# Fitting a minibinder to the helical surface of VapC

This site on VapC, a tRNA(fMet)-specific endonuclease from Bacillota, posed a problem of mixed chemistry. Its helices displayed aliphatic and aromatic side chains among lysines and glutamates, so a binder had to cover greasy surface while accommodating charges of both signs.

Target sequence: MVMLDTNMILRYLLNDNEDMALEAEDIIKKGQVYVTIEIIAEVVYVLKGVYSVEREKIKECLLIFLKEVTAVEEEVLKLGIETYARHNLDFPDCILYAYNKIKGYEIKTFDKKLLKLLNQTS

Starting minibinder, 87 residues: FDADNYLARAIALSLNLQHKLGIKSPEGREAFNREFLRLFREELEELAAEAAEEAGDDGEEGRRRMRRDHEVQREALRRAKAKILAQ

Predicted complex (target, then binder):
């Protein structure tokens, strides 16, 4: 069983170093490859901050990529990505929202935007 | 494999190129992405047909198999990148 770090995912997706992209591809296609919420959060941060990618395109790219790997806490991660595309929240806050909805955690926060989102769901 | 495995990489490469080229407007980014994916699919179809013929399996089944081949996909991406940058 294998876990990918942020750079492996970025080399695979962005394909700006052919040898590294090929190595990542060979690992991914063998299966039993795992990614964590922490690593995906870093990928989101790089795509948004370095590449100026719009939130909707980050969602589109990552939800497709998640079909090729196994996400730890997959339901939480997918809802967090979807929330990130729909709302002007930082990705960690989107994950907190997803933990509330998927796992039932009570969320304590000072962020008014996150509080509003948590309170409008039934 | 199916077509989904190359689509994420094609989108990510499009985003990388948009960044390097300094395309900032939402309309410009969407137009670039649409054209890049069109070029990629065109190159993928052409290369898959060629590879299927070389393998002696040039029917629809053979072409479908070659569209999923990682080497064919990589070359299709390379050609699409070269073409969009030439525009």
């Amino acid at each position: 069983m294998v876990m990918l770090d942020t750079n492996m995912i970025l080399r695979y997706l962005l394909n700006d170093n052919e040898d590294m992209a090929l190595e990542a591809e060979d690992i991914i296609k063998k299966g039993q490859v795992y990614v964590t919420i922490e690593i995906i959060a870093e990928v989101v941060y790089v795509l948004k901050g370095v590449y100026s990618v719009e939130r909707e395109k980050i969602k589109e790219c990552l939800l497709i990529f998640l079909k090729e790997v196994t996400a730890v806490e997959e339901e939480v991660l997918k809802l967090g990505i979807e929330t990130y595309a729909r709302h002007n929240l930082d990705f960690p806050d989107c994950i907190l929202y997803a933990y509330n909805k998927i796992k039932g955690y009570e969320i304590k926060t000072f962020d008014k935007k996150l509080l509003k989102l948590l309170n409008q769901t039934s | 494999f199916d077509a989904d495995n190359y689509l994420a990489r094609a989108i990510a490469l499009s985003l990388n190129l948009q960044h390097k080229l300094g395309i900032k407007s939402p309309e410009g980014r969407e137009a670039f992405n649409r054209e890049f994916l069109r070029l990629f699919r065109e190159e993928l179809e052409e290369l898959a047909a060629e590879a299927a013929e070389e393998a002696g399996d040039d029917g629809e089944e053979g072409r479908r198999r070659m569209r999923r081949d990682h080497e064919v996909q990589r070359e299709a991406l390379r050609r699409a990148k070269a073409k969009i940058l030439a525009q």

All structures and effects described here came from computation rather than experiment. Each mutant was made from, and compared with, the best design so far, and substitutions were carried forward only where stated.

## 1. L to I at position 15

The mutant with L to I at position 15 was predicted to be a far stronger binder than the starting design. In binder helix 1, leucine had rested against target V53. Isoleucine reached target Y51 as well, and binder I11 gained contacts with target K57 and C61. The branch nearer the backbone probably seated this stretch of helix better. The substitution was kept.

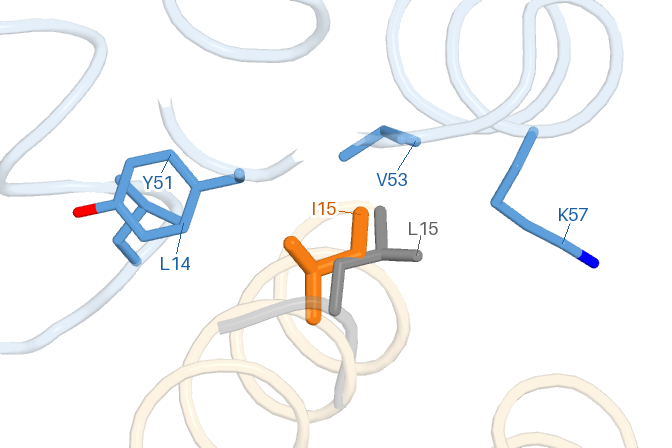
L to I at position 15 near target L14, Y51, V53 and K57, with the old side chain gray, the new one orange and target residues blue. Dashes in these pictures mark polar contacts in a single prediction; the text counts only contacts that most of the models share.

## 2. I to E at position 11

I to E at position 11 was classed as sharply lowering predicted affinity. Isoleucine had lain against target K57, E60 and C61, whereas the glutamate could not be placed reliably. Losing a hydrophobic contact and bringing negative charge near target E60 were plausible causes.

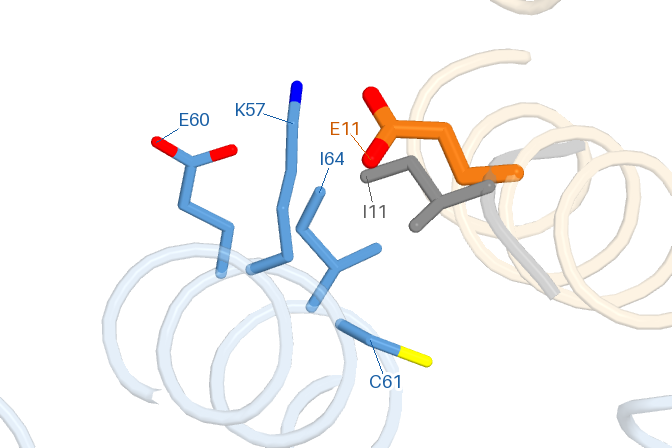
I to E at position 11, with target K57, E60, C61 and I64.

## 3. Positions 1, 26 and 29

F to Y at position 1, P to G at position 26 and R to A at position 29 were together expected to weaken binding. Position 1 had no stable target contact with either residue, and position 26 only grazed target E54. Alanine lost the hydrogen bonding from binder R29 to the backbone of target Y51 and S52. That was a likely cost, although glycine might also have loosened binder helix 2.

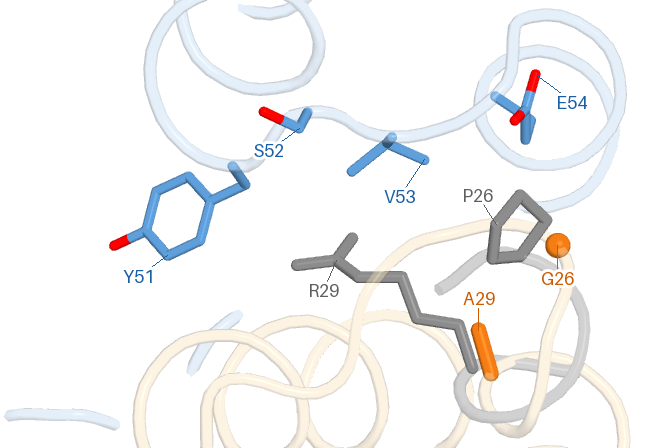
R to A at position 29 and P to G at position 26, with target Y51, S52, V53 and E54.

## 4. N to E at position 33

For N to E at position 33, predicted binding was higher. Asparagine in binder helix 2 had scarcely reached target K57, while glutamate lay against it and formed a salt bridge. The charge pair was the visible change, although the benefit could also have come from replacing asparagine, which suits helices poorly. The glutamate was carried forward.

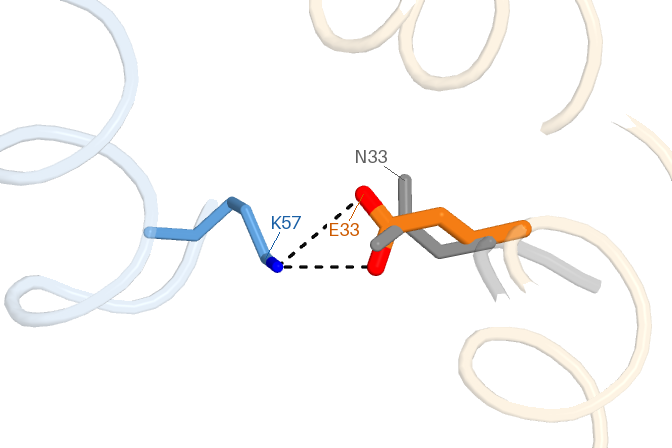
N to E at position 33, with target K57.

## 5. Positions 7, 12 and 74

The mutant with L to K at position 7, A to L at position 12 and R to Y at position 74 was modelled as a far weaker binder than the best design so far. Binder K7 gained a salt bridge to target E60, but Y74 lost the arginine's bridge to target E25. Binder L12 met target L13 and C61, where alanine had met L13 and L14.

Binder A8, I11 and I15 also lost contact with target F65, E60 and Y51, respectively. This suggested that added bulk had shifted helix 1, but no single substitution could be blamed.

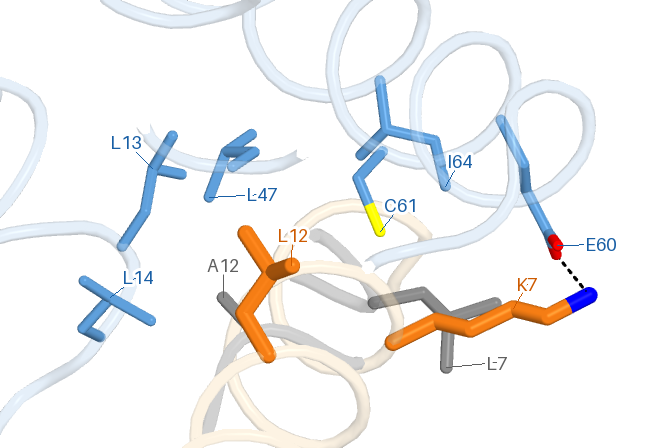
A to L at position 12 and L to K at position 7, with target L13, L14, L47, E60, C61 and I64.

## 6. G to S at position 59

G to S at position 59 was computed to preserve affinity. Neither residue in this binder loop engaged the target consistently. Binder L7 settled against target I64, with no evident benefit.

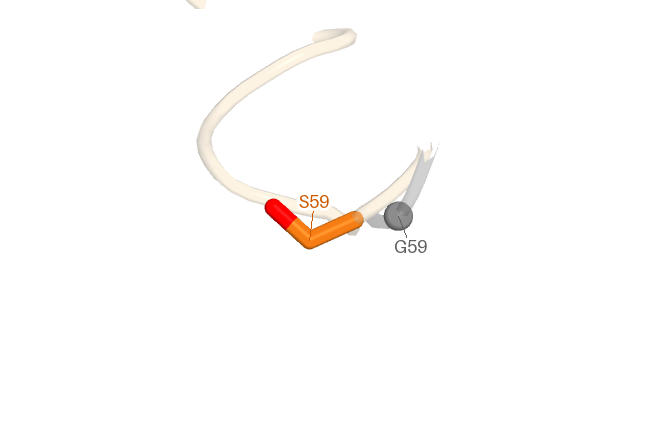
G to S at position 59, with no target residue close enough to draw.

## 7. E to Y at position 33

E to Y at position 33 was expected to weaken binding. Tyrosine still leaned on target K57 but could not form a salt bridge, and binder E30 paired with the lysine instead. Since the lysine still had a partner, the bulky ring may itself have fitted poorly.

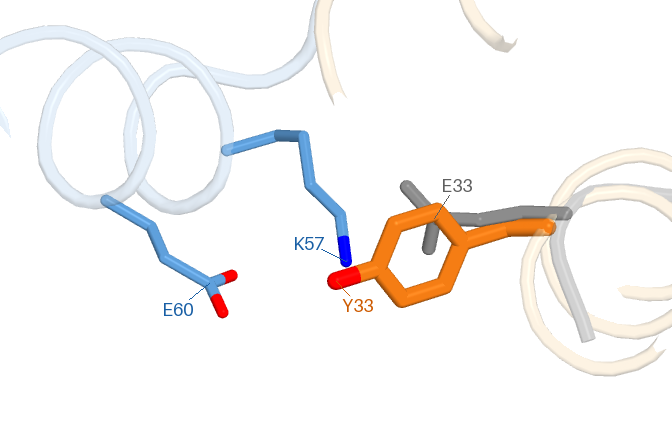
E to Y at position 33, with target K57 and E60.

## 8. A to I at position 8

For A to I at position 8, predicted binding was much lower. Alanine had nestled against target C61, I64 and F65, and isoleucine traded F65 for target L13. Binder I11 lost target K57 and E60, and binder N16 lost its hydrogen bond to the backbone of target L14. New contacts from binder Y6 and R9 to target E25 did not compensate. The larger side chain probably levered helix 1 out of position.

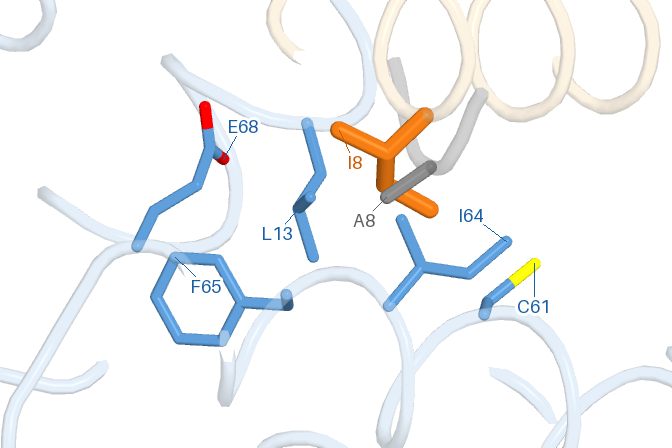
A to I at position 8, with target L13, C61, I64, F65 and E68.

## 9. N to L at position 16

The mutant with N to L at position 16 was predicted to bind more weakly than the best design so far. Leucine in helix 1 still touched target L14 and added D16 and Y51, but gave up the hydrogen bond to the L14 backbone. Extra nonpolar contact, partly against an acidic residue, was apparently a poor exchange for the amide.

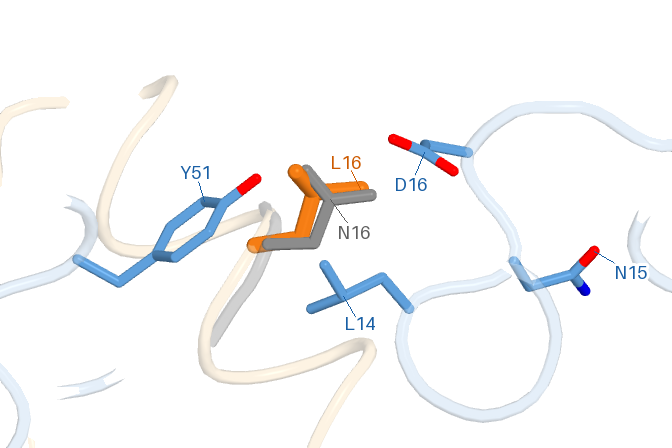
N to L at position 16, with target L14, N15, D16 and Y51.

## 10. Positions 13 and 59

L to Q at position 13 with G to S at position 59 was classed as enhancing predicted affinity. The binder's leucine had only brushed target L13, L14 and N15, while glutamine made firmer contact with L14 and N15. Binder S59 remained unengaged and had been neutral alone, which pointed to the glutamine. Its amide perhaps suited this partly polar edge, even though binder N16 lost its hydrogen bond to the target backbone. Both substitutions were kept.

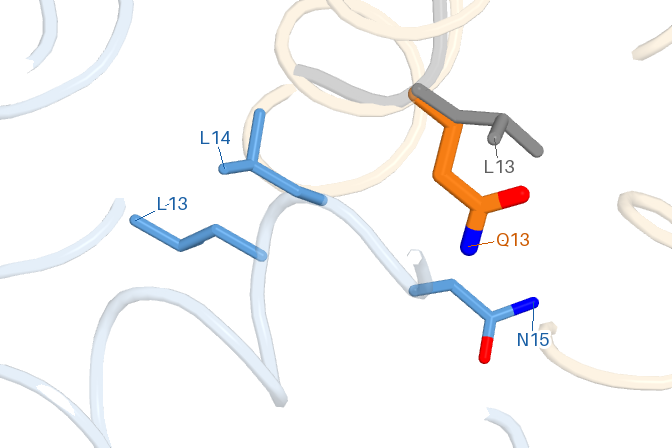
L to Q at binder position 13, with target L13, L14 and N15.

## 11. I to V at position 11

I to V at position 11 was expected to weaken binding. Valine retained target K57 but no longer reached E60 or C61. Being a carbon shorter, it probably filled this space less completely.

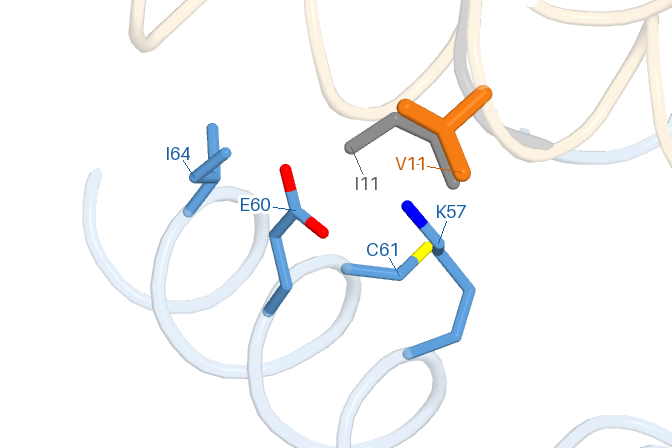
I to V at position 11, with target K57, E60, C61 and I64.

## 12. E to A at position 33

For E to A at position 33, computed binding held about steady. Alanine surrendered the salt bridge to target K57, but also removed a negative charge that had sat close to target E60. Attraction and repulsion may have roughly cancelled, leaving the bridge dispensable. Glutamate stayed in the design.

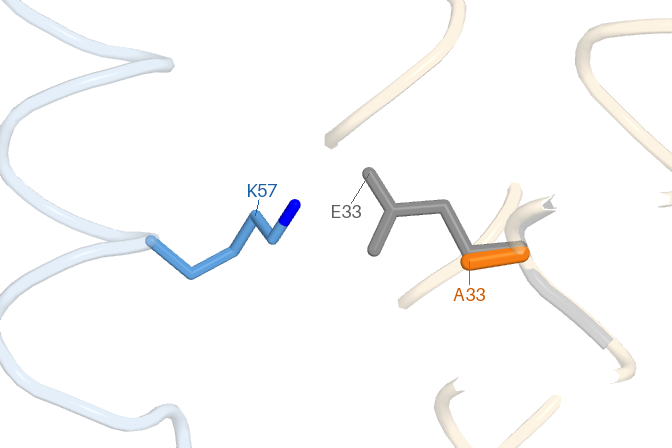
E to A at position 33, with target K57.

## 13. Positions 5, 6 and 82

The mutant with N to F at position 5, Y to G at position 6 and A to E at position 82 was predicted to be a stronger binder than the best design so far. Binder N5 had touched target E68, but none of the new residues, in the opening loop or in helix 4, held a stable target contact. The contacts did not explain the gain. All three substitutions were carried forward.

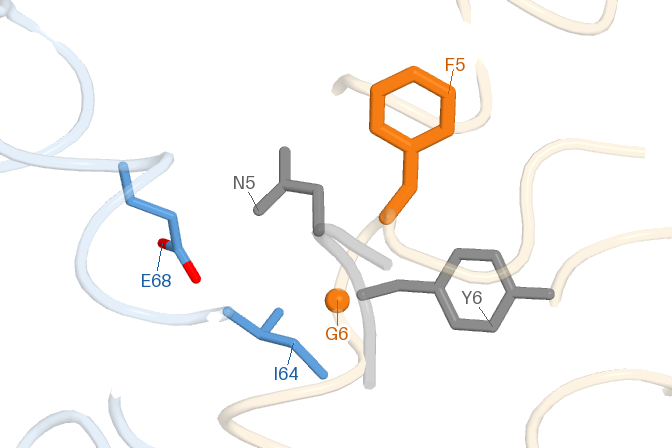
N to F at position 5 and Y to G at position 6, with target I64 and E68.

## 14. Positions 12, 19 and 71

A to M at position 12, H to M at position 19 and E to Q at position 71 were together computed to lower affinity. Binder M12 extended beyond target L13 and L14 to L47 and C61, M19 kept the histidine's contact with target Y51, and Q71 lost the salt bridge to target K29.

Elsewhere, the bridge from binder D4 to target K67 disappeared, as did the links from binder N16 to target L14 and binder R29 to target Y51. Crowding at position 12 was possible, but its effect was not isolated.

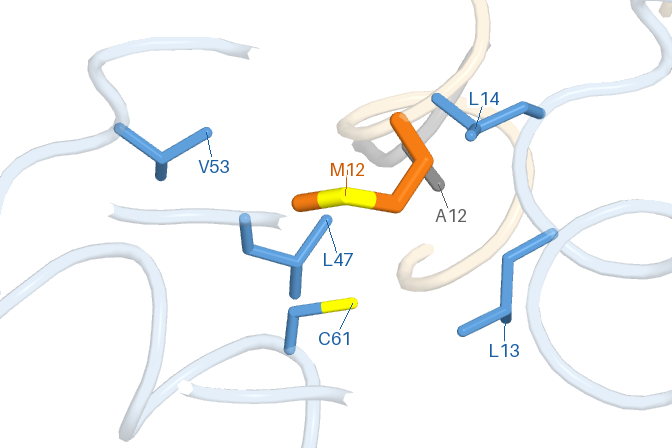
A to M at position 12, with target L13, L14, L47, V53 and C61.

## 15. R to E at position 74

R to E at position 74 was expected to weaken binding. Glutamate in binder helix 4 still lay against target L22 and E25, but the salt bridge to E25 was gone. With the same neighbours retained, the reversed charge was the likely cause.

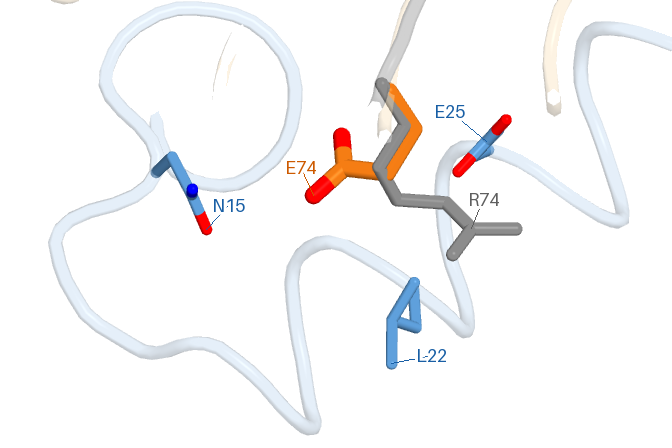
R to E at position 74, with target N15, L22 and E25.

## 16. E to R at position 71

For E to R at position 71, predicted binding was essentially unchanged. Glutamate had formed a salt bridge with target K29, whereas arginine merely skimmed target E25 and K29. This bridge seemed to contribute little, as is common for surface charge pairs.

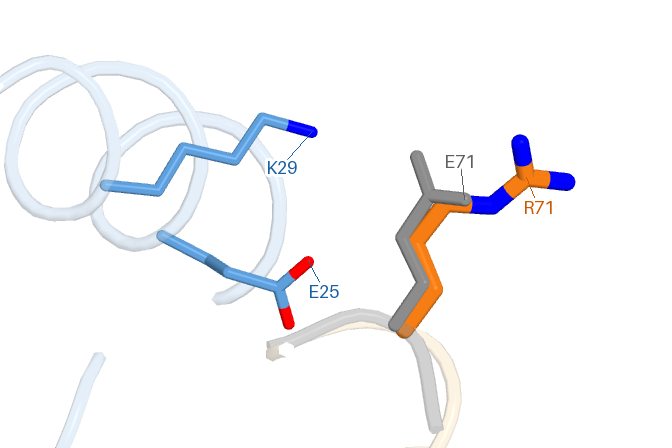
E to R at position 71, with target E25 and K29.

## 17. Positions 11 and 26

The mutant with I to V at position 11 and P to L at position 26 was predicted to bind about as well as the best design so far. Valine kept target K57 and C61 but lost E60, and leucine rested on target E54, which proline had only grazed. Binder R29 lost its hydrogen bond to the backbone of target Y51. Leucine may have offset the cost of valine, although valine alone had been tested in an earlier background. Neither was kept.

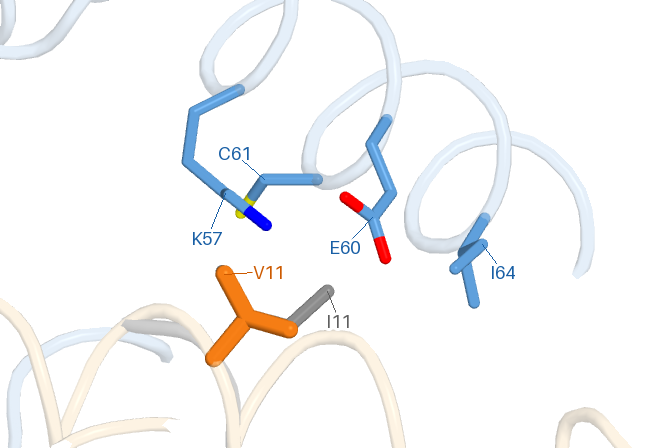
I to V at position 11, with target K57, E60, C61 and I64.

## What the predictions favored

Mutant 13 was the best overall, with far better predicted binding than the start and a confidently modelled interface. It carried F5, G6, Q13, I15, E33, S59 and E82 in place of the starting residues.

Final sequence: FDADFGLARAIAQSINLQHKLGIKSPEGREAFEREFLRLFREELEELAAEAAEEAGDDSEEGRRRMRRDHEVQREALRRAKEKILAQ

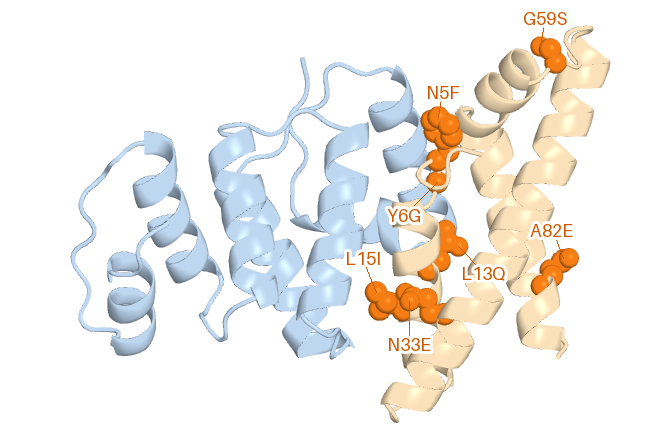
The final complex, with the target pale blue, the binder pale orange and side chains that differ from the start as orange spheres.

The predictions favored a closely seated binder helix 1. Isoleucine suited position 15 against target Y51 and V53, and position 11 against target K57, E60 and C61. Alanine suited position 8 and probably position 12, where larger residues were tried only in combinations. Beside target L14 and N15, the amides of binder Q13 and N16 fared better than leucine.

Around that core, the models favored binder R74 opposite target E25 and, less certainly, binder R29 against the backbone of target Y51. The salt bridges from binder positions 33 and 71 could each be lost at little predicted cost. The changes to avoid were bulk at position 8, negative charge or shortening alone at position 11, tyrosine or asparagine in place of glutamate at position 33, and an acidic side chain at position 74.